Side-chain replacements in a nanobody directed at a cyanobacterial protein

The starting design is a 114-residue nanobody modelled against the strands and an adjoining loop of its target, a peptide ABC transporter substrate-binding protein from Cyanobacteriota, or possibly one domain of it.

Target sequence: MSHCFLESPHSSPVEENPSPATLPERERLQVLLIGSRDGVIETIHNLHRRGFAEVGAWSPLLPAPDLGEVMSILTRYRKREG

Starting design: QVQLVESGGGLVQAGGSLRLSCAASGSIESMPFIGWYRQAPGKQRELVAAIVLQIMIMYADSVKGRFTLSRDNAKNTVYLQMNSLKPEDTAVYYCNVWDGALYWGQGTQVTVSS

Predicted complex (target, then binder):
Amino acid sequence: MSHCFLESPHSSPVEENPSPATLPERERLQVLLIGSRDGVIETIHNLHRRGFAEVGAWSPLLPAPDLGEVMSILTRYRKREG
Amino acid sequence: QVQLVESGGGLVQAGGSLRLSCAASGSIESMPFIGWYRQAPGKQRELVAAIVLQIMIMYADSVKGRFTLSRDNAKNTVYLQMNSLKPEDTAVYYCNVWDGALYWGQGTQVTVSS
């Protein structure tokens, strides 16, 4: 319901990303990857090989809620369908 | 650049309470990670509590049930309410965000006397 506020111009605060044309034309997507340290690292590299994202675009490894797991966060911007 | 300013640390007796604040120089509502770490003398820095992807709040096992993380998006401030404090909670507490880059506050000392 609150779709106009979910699309507010201030929803994308990351200045390190390339500047998109305008905020209404692009939307933010977030990807959370959780698992063992080795599993998260391997998956990030596999996704890079598939052209999904640069390895450096992911957050540092952060503690995950479950014991012994880590997580990493990727923020992406995608073009909205017209 | 995000600037983070912690406040609310101090000396308190065991069993007491403190509330830490972390004021950010910009909007925190959309940040993928914002939270608190602590570092005791001779120990590694450890996560205490964090808000992840704006919706998940996580706590270290050692503080569950005693500490509560909350935020005020209008004031761009995150709070850590620390109850039932123990001498083991003595540390420098750091506010941290990740939003394309890591940002740290300078830290605030919490000392819990027995």
């Amino acid at each position: 319901m609150s779709h106009c506020f979910l699309e507010s111009p201030h929803s994308s605060p990351v200045e390190e990303n390339p500047s998109p044309a305008t905020l209404p034309e692009r939307e933010r997507l977030q990807v959370l990857l959780i698992g063992s340290r080795d599993g998260v690292i391997e998956t990030i590299h596999n996704l890079h090989r598939r052209g999904f994202a640069e390895v450096g675009a992911w957050s540092p490894l952060l503690p995950a809620p479950d014991l012994g797991e880590v997580m990493s966060i990727l923020t992406r911007y995608r073009k909205r369908e017209g | 650049q995000v600037q983070l300013v912690e406040s609310g640390g101090g000396l308190v007796q065991a069993g007491g309470s403190l509330r830490l604040s972390c004021a950010a120089s910009g909007s925190i509502e959309s940040m993928p990670f914002i939270g608190w770490y602590r570092q005791a003398p001779g120990k590694q820095r450890e996560l205490v509590a964090a808000i992840v992807l704006q919706i998940m709040i996580m706590y270290a096992d050692s503080v569950k049930g005693r500490f509560t993380l909350s935020r005020d998006n209008a004031k761009n401030t995150v709070y850590l309410q620390m109850n039932s404090l123990k001498p083991e909670d003595t540390a420098v507490y750091y506010c941290n965000v990740w939003d394309g880059a890591l940002y740290w506050g300078q830290g605030t000392q919490v000392t819990v006397s027995s």

Residues are numbered sequentially along each chain, without an antibody numbering scheme. In the binder's CDR1, S30 makes a backbone hydrogen bond to target R28, while P32 and F33 rest on target I73 and L62, respectively. In CDR2, V52 meets target M71, L53 covers target Q30, L32 and I73, and M58 lies against target P65 and M71. From CDR3, W98 touches target S59, P60 and I73, and L102 also meets that proline, while framework L47 reaches target P63. All structures and outcomes here are computed predictions, untested by experiment. Each variant is compared with the baseline, the best design so far.

The first variant is L53T/M58N/W98L/D99N. It alters the binder residues covering target Q30, L32, S59, P60, P65, M71 and I73, along with an aspartate that has no stable contact. Carrying these replacements, the binder is predicted to bind worse than the baseline. It cannot be placed reliably on the target. Lost hydrophobic surface is a plausible cause, although no single replacement can be blamed.

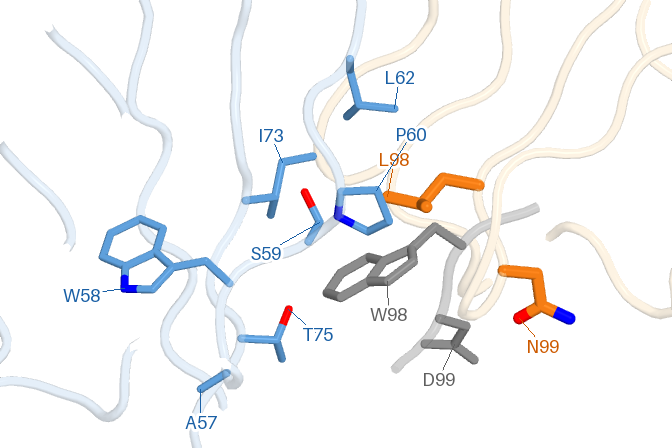
W98L and D99N near target S59, P60 and I73, with old side chains in gray, new ones in orange and target residues in blue. The close-ups each come from a single predicted structure, whose polar contacts are dashed; the text goes by what most predictions agree on, which may be fewer bonds.

S30E puts an acid in place of the serine that forms a backbone hydrogen bond to target R28. In essence, it leaves predicted binding where it was. The glutamate keeps that bond, lies against R28 and forms a salt bridge with it, perhaps gaining too little to outweigh the cost of shedding water. The starting design remains the baseline.

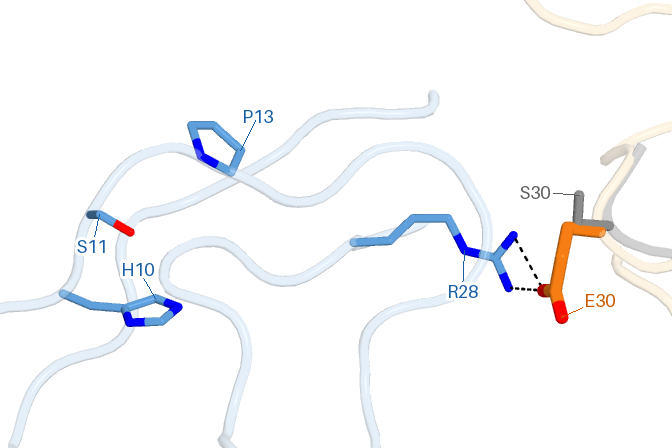
S30E beside target R28, H10, S11 and P13.

F33D exchanges the ring resting on target L62 for a short, charged side chain. Should the binder carry it, affinity is expected to fall. No dependable pose emerges, and a carboxylate is probably a poor partner for the nonpolar leucine.

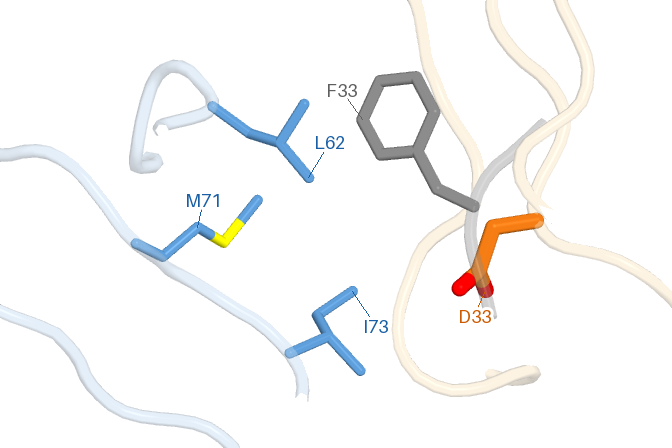
F33D, overlaid on the earlier design's pose, with target L62, M71 and I73.

S30R replaces the serine bonded to target R28 with a long, basic residue. What it produces is tighter predicted binding. The new arginine retains the backbone bond and lies against R28, bringing two positive charges close together. Arginines can stack despite their charge, which may help here, but glutamate also touches R28, so the contacts do not fully explain the gain. S30R enters the baseline.

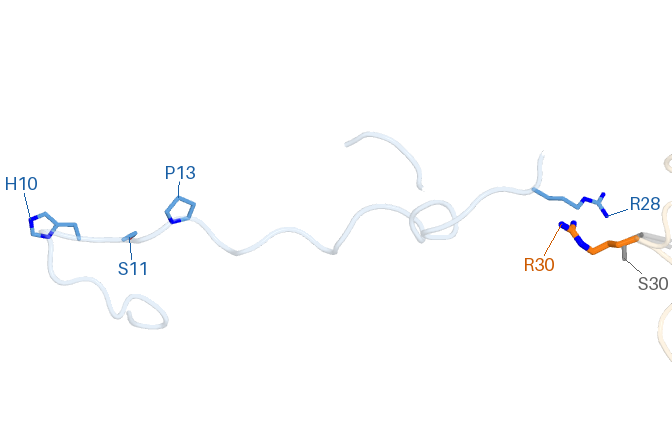
S30R beside target R28, H10, S11 and P13.

R30S/P32K/W98Y/G100T changes the binder's arginine at target R28, its proline on target I73, its tryptophan across target S59, P60 and I73, and a glycine without a regular partner. The computed verdict is that binding worsens. In a shifted pose, S30 and T100 make no lasting contact, K32 meets target I73 and T75, and Y98 keeps only target S59 and P60. Framework Y37 gains a hydrogen bond to the backbone of target P63, but binder V52 and L53 lose target M71 and L32, respectively. Poorer coverage of the strands may account for the decline.

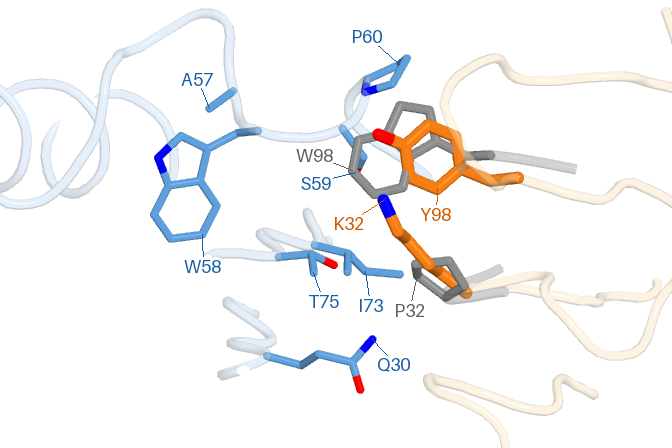
W98Y and P32K with target S59, P60, I73 and T75.

V52D introduces a charge where valine touches target M71. With this replacement, the binder is predicted to bind far worse than the baseline. Its position becomes uncertain, plausibly because aspartate would have to give up water beside a methionine that offers no compensating charge.

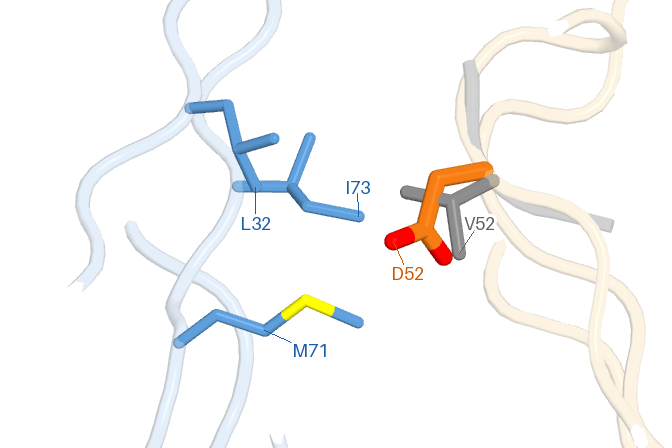
V52D, overlaid on the earlier design's pose, with target L32, M71 and I73.

P32F substitutes an aromatic residue for the proline on target I73. The effect is to push predicted binding sharply downward, and no reliable pose remains. Hydrophobicity alone seems insufficient here: phenylalanine may be too large, or proline's restricted backbone may be needed to shape CDR1.

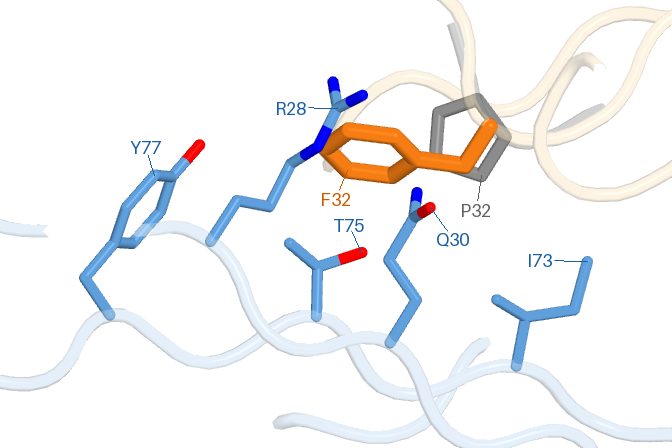
P32F among target R28, Q30, I73, T75 and Y77.

F33H/L53Y/W98K/L102F involves all three CDRs. In the baseline, F33 touches target L62, M71 and I73, L53 spans target Q30, L32 and I73, and the CDR3 pair covers target S59, P60 and I73. Should the binder take on all four, its computed affinity drops steeply. The complex has no trustworthy arrangement. Added polarity at binder positions 33 and 98 and added bulk at 53 and 102 could each contribute.

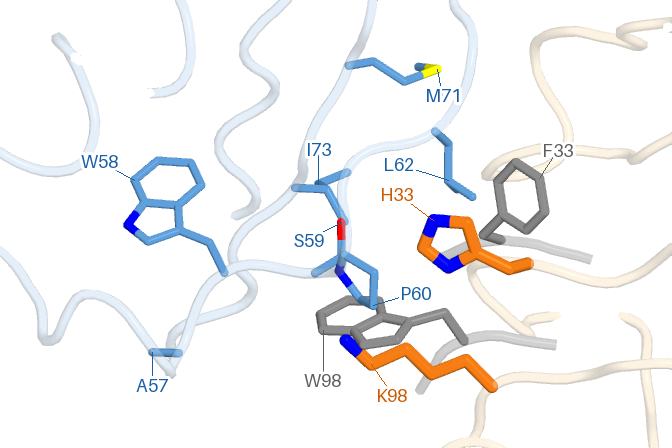
W98K and F33H with target S59, P60, L62, M71 and I73.

R30N shortens and neutralizes the residue lying against target R28. What results is much weaker predicted binding. Yet asparagine preserves both the packing and the backbone bond, and adds another hydrogen bond to R28. Binder Q54 loses its own hydrogen bond to that arginine, which may matter, but the contacts leave the size of the decline unexplained.

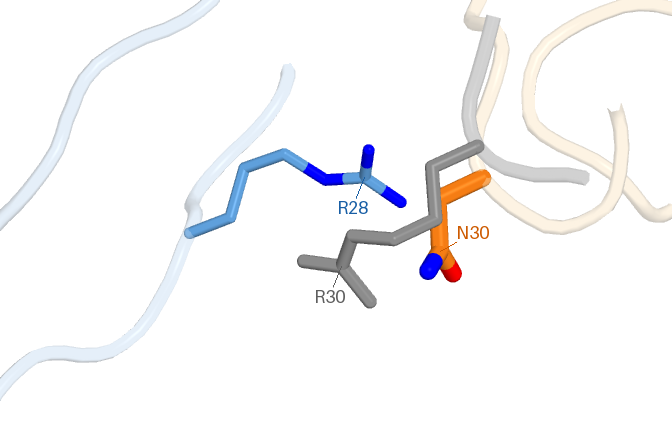
R30N beside target R28.

R30M/V52N/L53A/L102R alters the binder's partners for target R28, M71, the Q30, L32 and I73 patch, and P60, in that order. The modelled verdict is greatly worsened binding, with no well-defined pose. Three aliphatic contact residues become polar, smaller or charged at once, which probably erodes the nonpolar interface, though their effects cannot be separated.

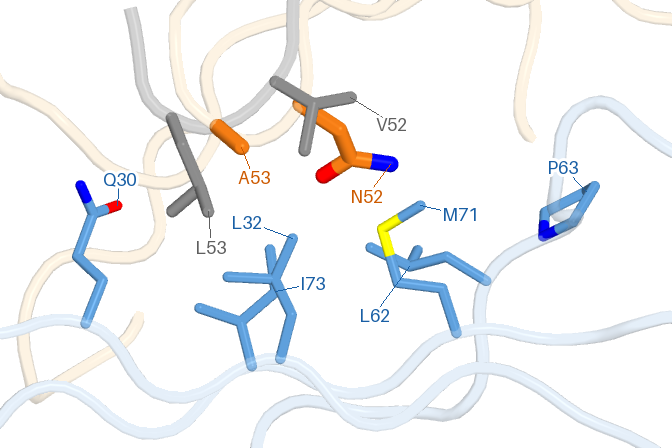
L53A and V52N facing target Q30, L32, M71 and I73.

F33W enlarges the ring that touches target L62, M71 and I73. Carrying tryptophan, the binder is predicted to bind better than the baseline. The pose shifts, placing W33 against target L62, P63 and M71, while binder L102 leaves target P60. The broader ring presumably bridges loop and strand more effectively while remaining largely nonpolar. F33W is carried forward alongside S30R.

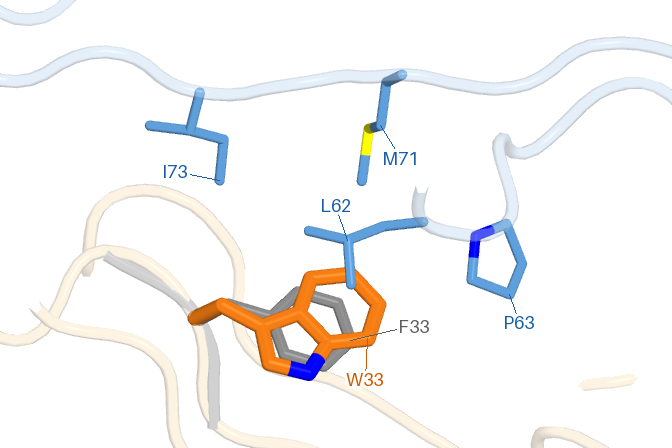
F33W with target L62, P63, M71 and I73, the old binder overlaid on the new pose.

R30D/L53I/Y59D/W98L replaces the arginine against target R28, the leucine on target Q30, L32 and I73, a tyrosine grazing target H3, C4 and F5, and the tryptophan on target W58, S59, P60 and I73. Taken together, these push predicted binding upward. The binder resettles, with D30 forming a salt bridge to target R28, I53 touching target Q30 and L32, and L98 touching target S59 and I73. Binder Q54 gains a hydrogen bond to target Q30, and Y37 and L102 pick up target P63 and P60, respectively, although W33 leaves target M71. The benefit may lie in this overall fit and cannot be assigned to one replacement. All four enter the baseline.

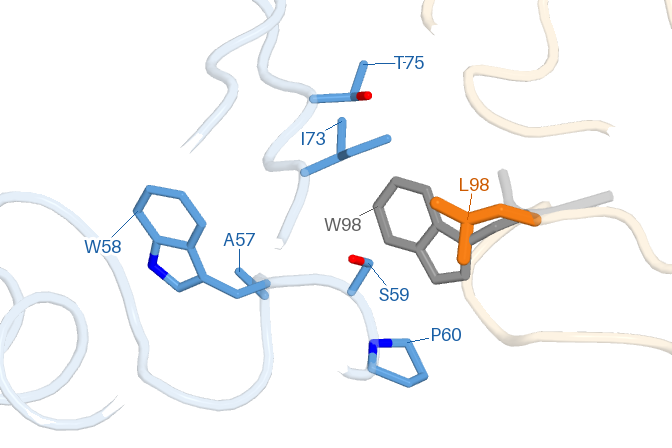
W98L near target W58, S59, P60 and I73.

Q54Y places a phenolic ring where glutamine hydrogen-bonds to target R28 and Q30. Should the binder carry it, affinity is expected to fall substantially. Tyrosine bonds to both residues and also presses against them, while binder D30 gains packing on target R28 and I53 loses target Q30. The ring may crowd its neighbour, but the contacts alone do not account for so large a loss.

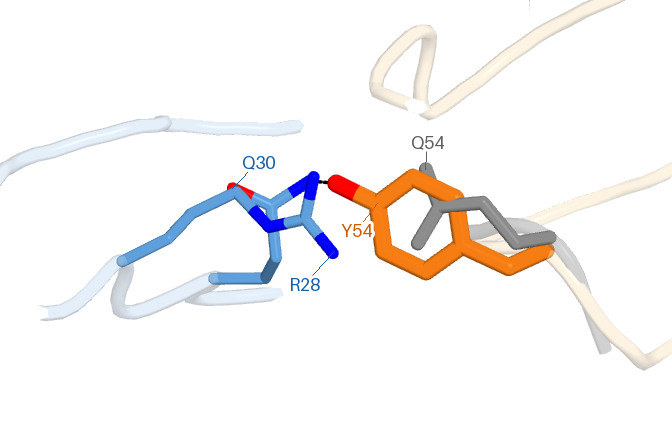
Q54Y beside target R28 and Q30.

D59Y restores the original tyrosine at a binder position where aspartate has no persistent contact. What it yields is essentially unaltered predicted binding. The pose moves and W33 regains target M71, but the tyrosine finds no stable partner. This suggests that Y59D contributes little to the earlier combined gain. The baseline keeps D59.

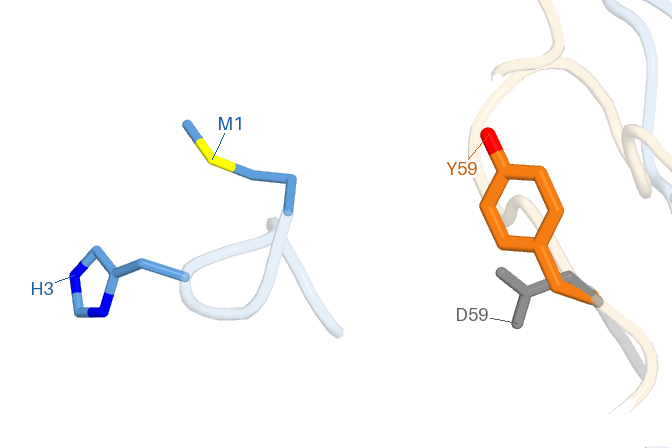
D59Y with target M1 and H3.

W33L puts a smaller, aliphatic residue in place of the ring on target L62 and P63. By the computed verdict, binding is much worse. Leucine touches target I73 instead, and the binder moves. Framework Y37 gains contacts with the target loop and L47 slides from target P63 to A64, but V52 loses target M71 and I53 loses target L32. A broad ring at binder position 33 therefore appears to help keep CDR2 seated on the strands.

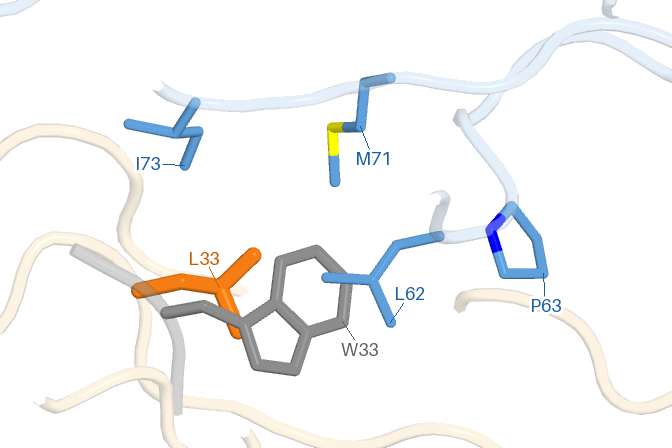
W33L among target L62, P63, M71 and I73.

D59R reverses the charge of the binder aspartate that lacks a steady partner. Carrying it, the binder is predicted to bind much like the baseline. The arginine forms a salt bridge with target E7, probably too peripheral to add much, and the replacement is not retained.

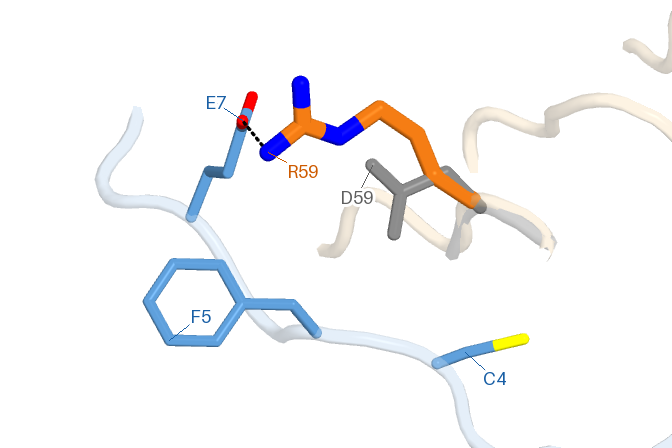
D59R with target C4, F5 and E7, the old binder overlaid on the new pose.

The best design overall carries S30D/F33W/L53I/Y59D/W98L relative to the start. It is predicted to bind far better than the starting design, and its interface is modelled with confidence.

Final design: QVQLVESGGGLVQAGGSLRLSCAASGSIEDMPWIGWYRQAPGKQRELVAAIVIQIMIMDADSVKGRFTLSRDNAKNTVYLQMNSLKPEDTAVYYCNVLDGALYWGQGTQVTVSS

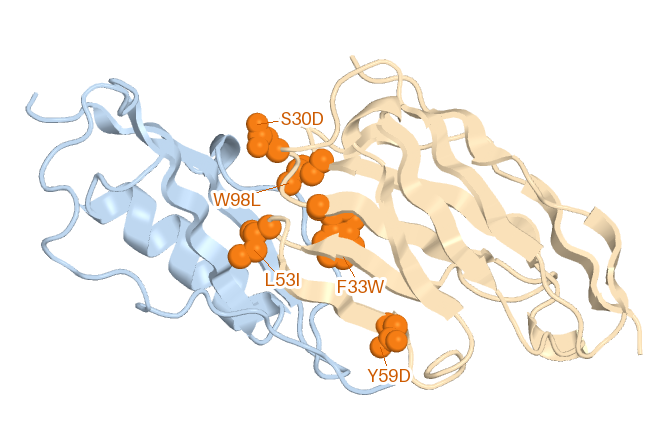
The final complex, with the target in pale blue, the binder in pale orange and side chains that differ from the start as orange spheres.

For this target, the predictions favor a nonpolar binder surface spanning the strands and the proline-rich loop. Binder position 33 is best served by a large aromatic residue against target L62 and P63, with tryptophan preferred to phenylalanine and strongly preferred to leucine. Around it, compact binder residues suit the strands: P32 on target I73, V52 on target M71 and I53 on target Q30 and L32. Binder Y37, L47, M58, L98 and L102 line the target loop between S59 and P65, although neither they nor I53 are tested individually.

At the polar edge, the predictions favor glutamine over tyrosine at binder position 54, bonded to target R28 and Q30. Position 30 matters but follows no simple charge rule: arginine improves on serine, glutamate matches serine, asparagine falls far below arginine, and aspartate is supported only in combination. Binder position 59 tolerates acidic, basic and aromatic residues alike. The predictions argue against aspartate at binder positions 33 and 52, against aromatic bulk at 32 and 54, and against assuming that an added salt bridge or hydrogen bond will tighten binding.